Student: The target is the inhibitor I9 domain of Bacillopeptidase F from Bacillus subtilis: TFLIKFKDLANPEKAAKAAVKKAKSKKLSAAKTEYQKRSAVVSSLKVTADESQQDVLKYLNTQKDKGNADQIHSYYVVNGIAVHASKEVMEKVVQFPEVEKVLPNEKRQL

The starting binder is a nanobody: EVQLVESGGGLVQPGGSLRLSCAASGFTFKSRLYIGWVRRAPGKGEELVARIIPAPGFTSYADSVKGRFTISADISKNTAYLQMNSLRVEDTAVYYCARGNDRGLGSVDDVAYWGQGTLVTVSS

Predicted structure:
């Protein structure tokens, strides 16, 4: 099993602060402000992960169809993918410019 | 200085084929980077139609051209190609070679370097 870490990181504090500023300018209630804050953080994390991971996920799914990968799990909070794949597959993955590093998963945390 | 020089554009009838070339200088294809093709049709914005990472050979295509266009790269010649088959009138556009930034080429906003463009006209 391997862990793929991507270069781009969302800035959840920046997204949250922007949402709070917008909610205050619209005089939203505290409950609506908290909802807008959470939504902005989640959206920022998901957009970053989707844009970073799209090509690697396509490649991994192609390799899954060929039997060279499986157990593909995308994580948007830390912008990474956990996957069970051959070393040959992972040697290709490191050549994608959006990939920061690849680590063997021996109970390591992302 | 990074330069991307396109060639191969021209006039072709619907159903025809063209091959575009993009000669790169100022950098080499051997390392982690995307090369791609962006087109701009009259009255429309920019569309990233194809991209390739030359080292692993990974390619990706817009749905509008999938199955008709093939991107490739010759690392030894530092040149990328776009083979365009089964051309349609809607493929008429200026085609630009593009190099992504150091984080990739997920969208047109990620283009770090542009070529000057080559015109492809598909008409009877």

Where do they meet?

Tutor: The site spans target helix residues, including Asp55, Tyr59 and Gln95, and loop residues, including Lys7, Asp8 and Phe96 through Val99. From the binder's CDR1, Arg32 hydrogen-bonds to the target backbone, and Tyr34 to Asp55 and Glu98. In CDR2, Arg51 pairs with Asp55, while Ile53, Pro56 and Phe58 lie around target Phe96 and its neighbors. CDR3 reaches Lys7, Asp8 and Gln54.

Numbering runs sequentially along each chain, with no antibody scheme. All structures and outcomes here are computed, and no experiment supports them.

Student: What does Arg103Gly do in CDR3?

Tutor: It ranks far worse than the start, our initial baseline. Binder Arg103 lies against target Asp8 and forms a salt bridge with it. Glycine has no side chain to do either, which may be why the variant has no reliably predicted binding position.

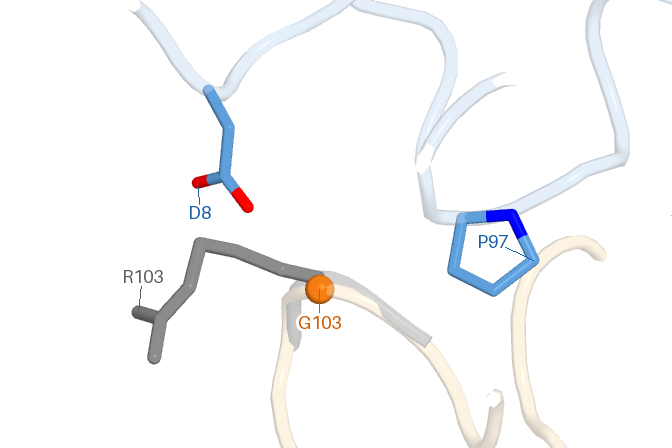
Arg103Gly laid onto the baseline pose, with the old side chain gray, the new residue orange, and target Asp8 and Pro97 blue. These views use one predicted model apiece and draw its polar contacts as dashes; only those that persist from model to model count as bonds in the text.

Student: How about Arg51Trp in CDR2?

Tutor: That is expected to be a much weaker binder. The arginine offers a positive charge to target Asp55, whereas tryptophan is neutral, broad and rigid. Lost charge pairing is a plausible cause, though the new complex is too uncertain to show where the ring goes.

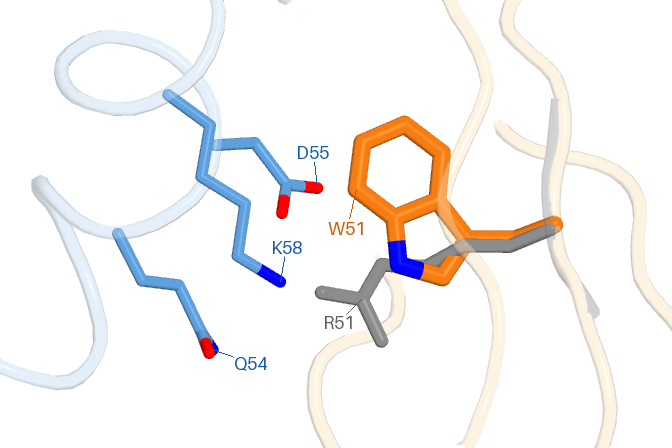
Arg51Trp overlaid on the baseline pose beside target Gln54, Asp55 and Lys58.

Student: And Arg103Leu?

Tutor: It is far inferior by the score, and no dependable pose emerges. Leucine retains some bulk, but it cannot form the salt bridge to target Asp8. Hydrocarbon alone seems a poor substitute beside that acid.

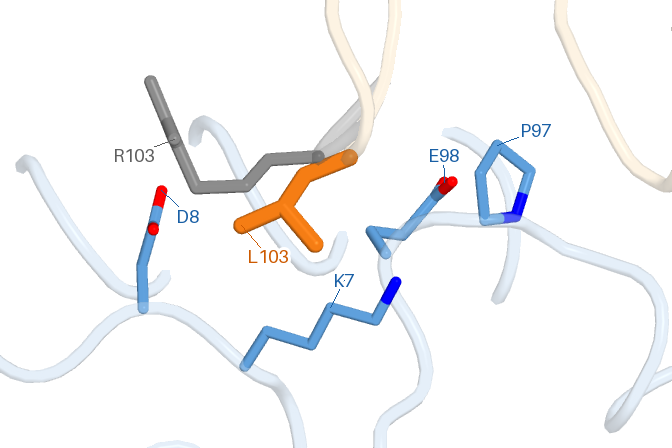
Arg103Leu placed on the baseline pose near target Lys7, Asp8, Pro97 and Glu98.

Student: What happens with Arg32Lys/Ile53Val?

Tutor: The pair ranks better and becomes the baseline. In CDR1, Lys32 still rests on target Gln95 and Pro97 and hydrogen-bonds to the Val94 backbone, though the bond to Val99 is absent here. Its positive charge also remains close to that of target Lys7. In CDR2, the smaller Val53 keeps contact with Pro97 but loses Phe96. These contacts don't explain the gain, and neither edit can be credited alone.

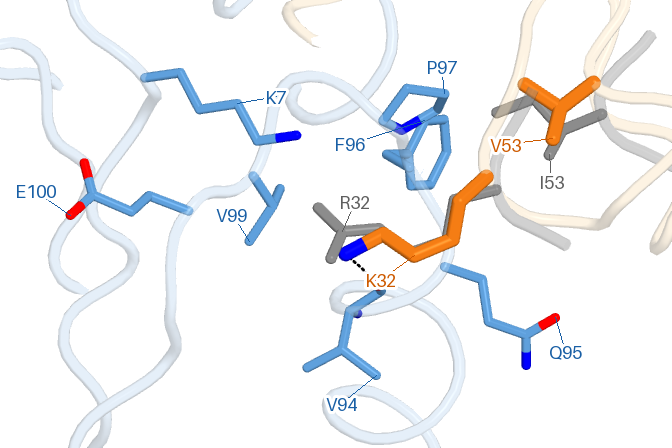
Arg32Lys/Ile53Val with target residues including Lys7, Val94, Gln95, Phe96, Pro97 and Val99.

Student: From that baseline, what about Tyr34His in CDR1?

Tutor: It ranks far worse. Binder Tyr34 sits against target Pro97 while hydrogen-bonding to Asp55 and Glu98. Histidine can form hydrogen bonds too, but it is shorter and probably cannot reach the same partners. Its own contacts can't be assigned with confidence.

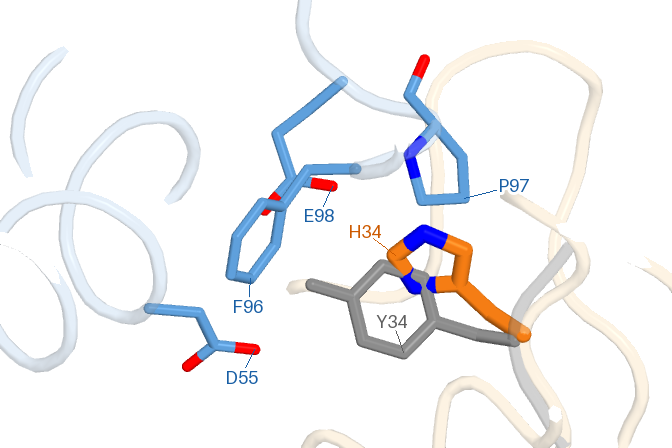
Tyr34His superimposed on the baseline pose among target Asp55, Phe96, Pro97 and Glu98.

Student: How does Arg51Asn fare?

Tutor: By the score it is greatly inferior, with no trustworthy placement. In this baseline, binder Arg51 hydrogen-bonds to target Gln54 as well as pairing with Asp55. Asparagine is polar but short and neutral. Taken with the tryptophan trial, this suggests that the position needs reach combined with positive charge.

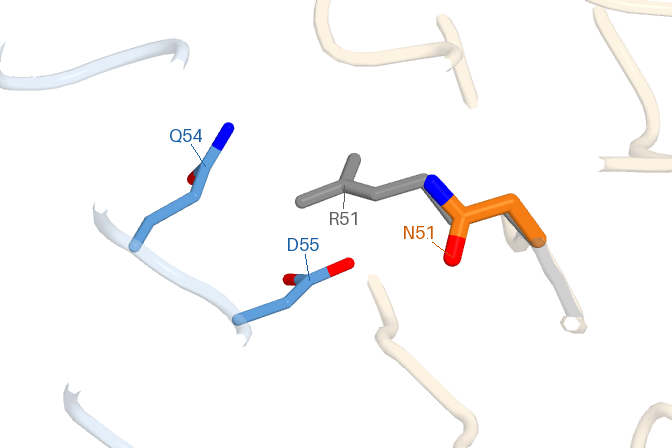
Arg51Asn laid onto the baseline pose next to target Gln54 and Asp55.

Student: What about Lys32Arg/Arg103Ser?

Tutor: This variant is expected to be a far weaker binder, and its position on the target is unresolved. Binder residue 32, beside target Gln95 and Pro97, returns to the arginine that the start accommodates. Serine removes the long Arg103 side chain, which in this baseline leans on target Lys7. The earlier trials make serine the likelier culprit, but this one doesn't separate the edits.

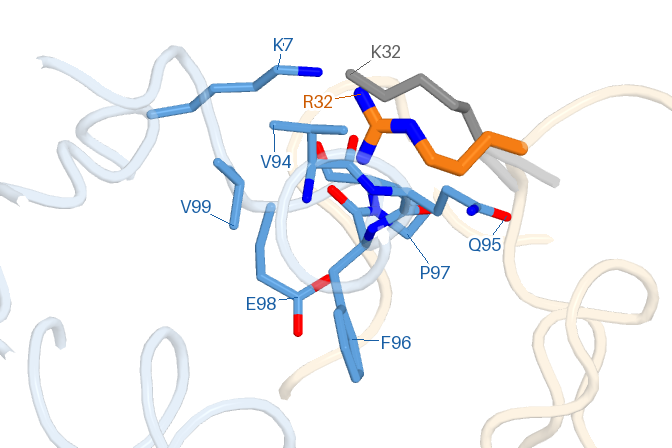
Lys32Arg on the baseline pose, with target Lys7 and Val94 through Val99.

Student: And Val53Gln?

Tutor: It ranks much worse. Binder Val53 meets the nonpolar ring of target Pro97. Glutamine brings a longer side chain whose amide may be costly to bury there without hydrogen-bond partners. That remains an inference, since the variant's pose is unreliable.

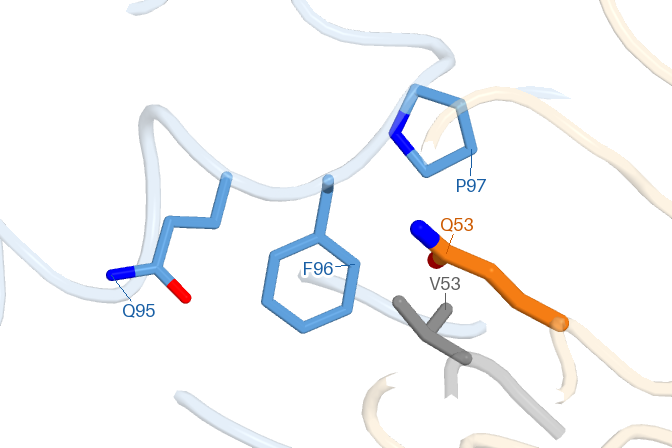
Val53Gln near target Gln95, Phe96 and Pro97.

Student: What comes of Lys32Trp/Arg103Val?

Tutor: The combination is far inferior by the score and yields no convincing complex. Tryptophan replaces the flexible binder lysine that reaches the target's Val94 backbone, and short, branched valine replaces the arginine lying along target Lys7. Both edits remove a positive charge and alter shape, so either could be responsible.

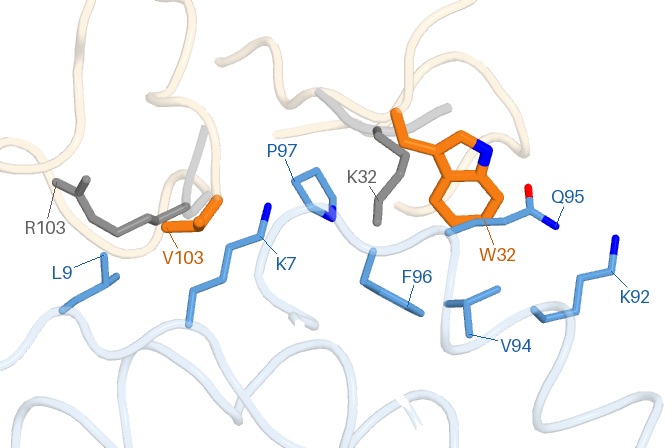
Lys32Trp/Arg103Val overlaid on the baseline pose, with target Lys7, Leu9, Lys92 and Val94 through Pro97.

Student: How does Arg103Trp compare with the baseline?

Tutor: It ranks far worse. Tryptophan has plenty of surface with which to replace arginine's contact with target Lys7, yet no well-defined pose results. Size alone apparently isn't enough, and arginine's charge or flexibility may matter near target Asp8.

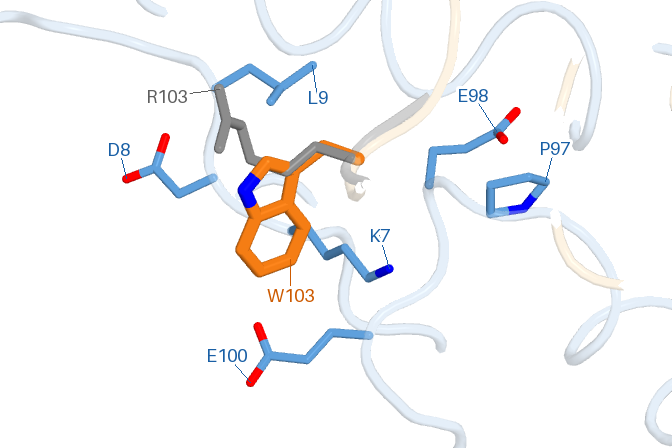
Arg103Trp placed on the baseline pose near target Lys7, Asp8, Leu9, Pro97, Glu98 and Glu100.

Student: What does Asp102Thr do in CDR3?

Tutor: It is expected to make a stronger binder, and it is carried forward. Both residues hydrogen-bond to target Lys7 through their backbone, so the differences lie elsewhere. Binder Ala55 gains contact with target Gln95, and binder Pro56 with Lys92 and Phe96, while Arg51 loses its hydrogen bond to Gln54. Exchanging an acid for a neutral, branched residue may shift how the nanobody sits, but the local contact offers no explanation.

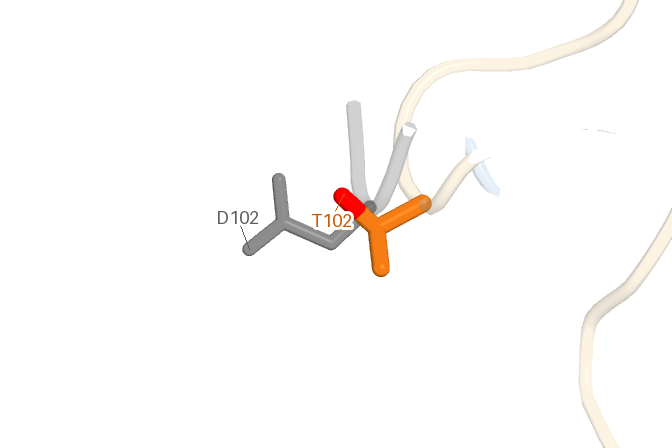
Asp102Thr, with no target residue close enough to be drawn.

Student: And Pro56Asp/Phe58Leu in CDR2?

Tutor: That ranks far worse than the new baseline, leaving the binding geometry uncertain. Binder Pro56 touches target Lys92 and Phe96, and Phe58 spreads across target Asp55, Lys58, Tyr59 and Phe96. Aspartate puts a charge beside an aromatic patch, while leucine gives up a broad ring. Either could hurt, and the trial cannot apportion the loss.

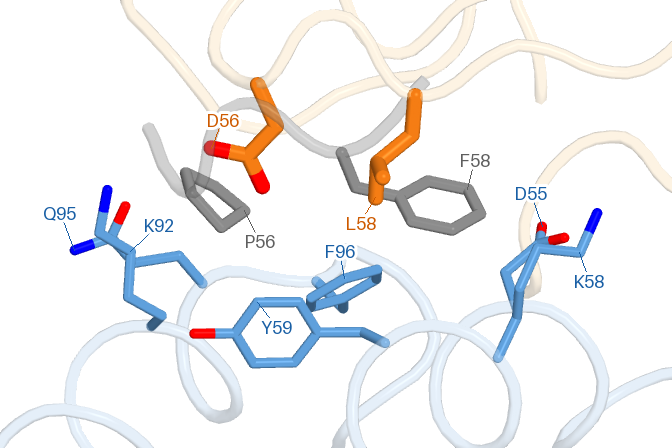
Pro56Asp/Phe58Leu with target Asp55, Lys58, Tyr59, Lys92, Gln95 and Phe96.

Student: What does Arg103Gly do on this baseline?

Tutor: It is inferior by the score, though the drop is smaller than on the starting design. Here binder Arg103 again forms a salt bridge with target Asp8, whereas glycine only grazes Leu9 and Glu98. Binder Lys32 is no longer close to target Lys7, but any relief of repulsion seems insufficient to compensate. A pose does survive, perhaps because the rest of this interface holds together better.

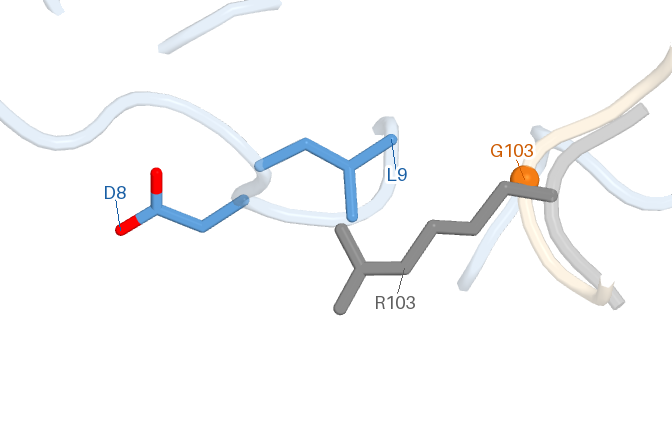
Arg103Gly beside target Asp8 and Leu9.

Student: How about Pro56Val?

Tutor: Valine is superior by the score and joins the baseline. It keeps proline's contacts with target Lys92 and Phe96 and adds Tyr59 and Gln95. Its branched, nonpolar side chain probably covers this partly aromatic surface more fully than the proline ring does.

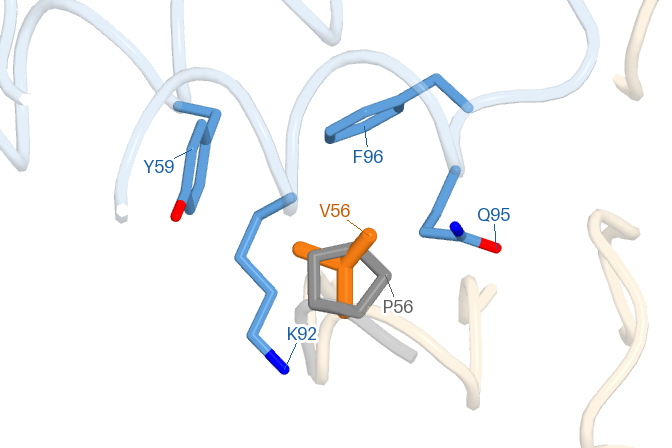
Pro56Val among target Tyr59, Lys92, Gln95 and Phe96.

Student: What about Thr28Ser in CDR1?

Tutor: It ranks about the same, so the baseline keeps threonine. Neither residue makes lasting contact with the target, which is probably why removing a methyl group matters so little.

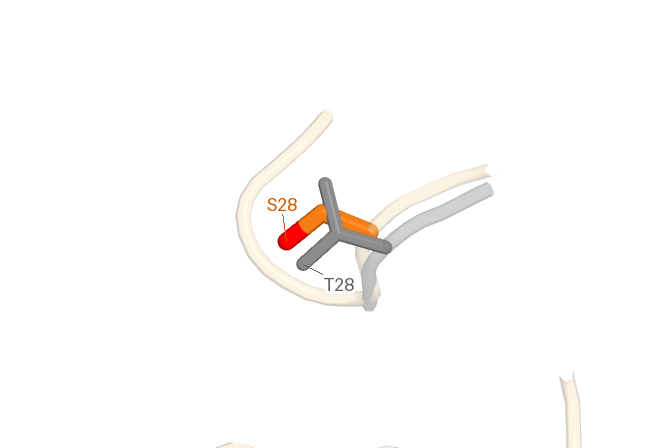
Thr28Ser, with no target residue near enough to appear.

Student: And Leu33Ile?

Tutor: The ranking is essentially unchanged, and the edit is not kept. In CDR1, Leu33 only brushes target Gln95 and Pro97, and isoleucine just skims Pro97. Binder Val53 gains contact with Pro97, without an evident benefit.

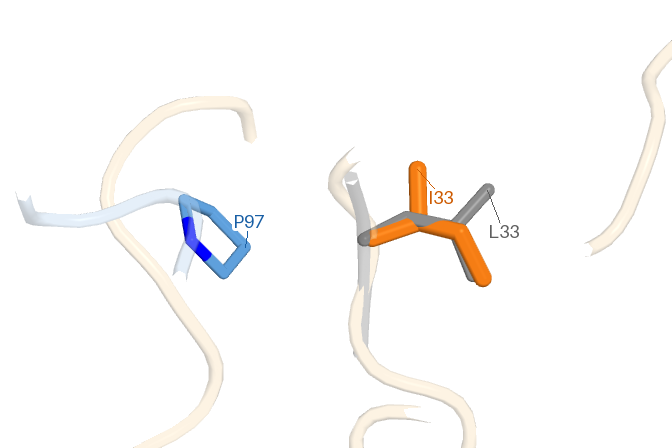
Leu33Ile near target Pro97.

Student: Which design ranks best overall?

Tutor: The one carrying Arg32Lys/Ile53Val/Pro56Val/Asp102Thr. It ranks far better than the start, and its interface is predicted with moderate confidence.

Its sequence is: EVQLVESGGGLVQPGGSLRLSCAASGFTFKSKLYIGWVRRAPGKGEELVARIVPAVGFTSYADSVKGRFTISADISKNTAYLQMNSLRVEDTAVYYCARGNTRGLGSVDDVAYWGQGTLVTVSS

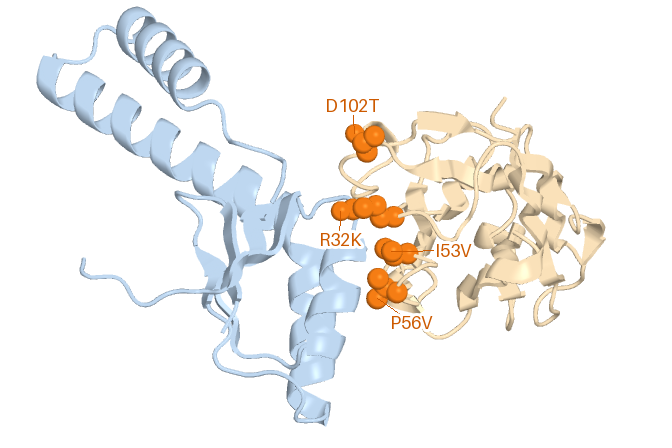
The whole final complex, with the target pale blue, the binder pale orange and side chains that differ from the start as orange spheres.

Student: So what does this target want from a binder?

Tutor: The predictions favor nonpolar packing around target Tyr59 and Phe96, supplied by binder Val53, Val56 and Phe58, along with polar partners for the nearby acids. Those partners are long, positive arginines at binder positions 51 and 103, facing target Asp55 and Asp8 respectively, and Tyr34, reaching Asp55 and Glu98.

They also favor neutral threonine over aspartate at binder position 102, whose backbone bonds to target Lys7. Binder Lys32 bonds to the backbone of target Val94 and Val99 in the best design, though its advantage is seen only together with Val53. Conservative edits at the peripheral binder positions 28 and 33 make little difference.

The predictions argue against replacing either arginine with a neutral residue, small or large, shortening Tyr34 to histidine, or putting glutamine at 53. Tryptophan at 32, aspartate at 56 and leucine at 58 also warrant caution, although the evidence against them comes only from paired edits.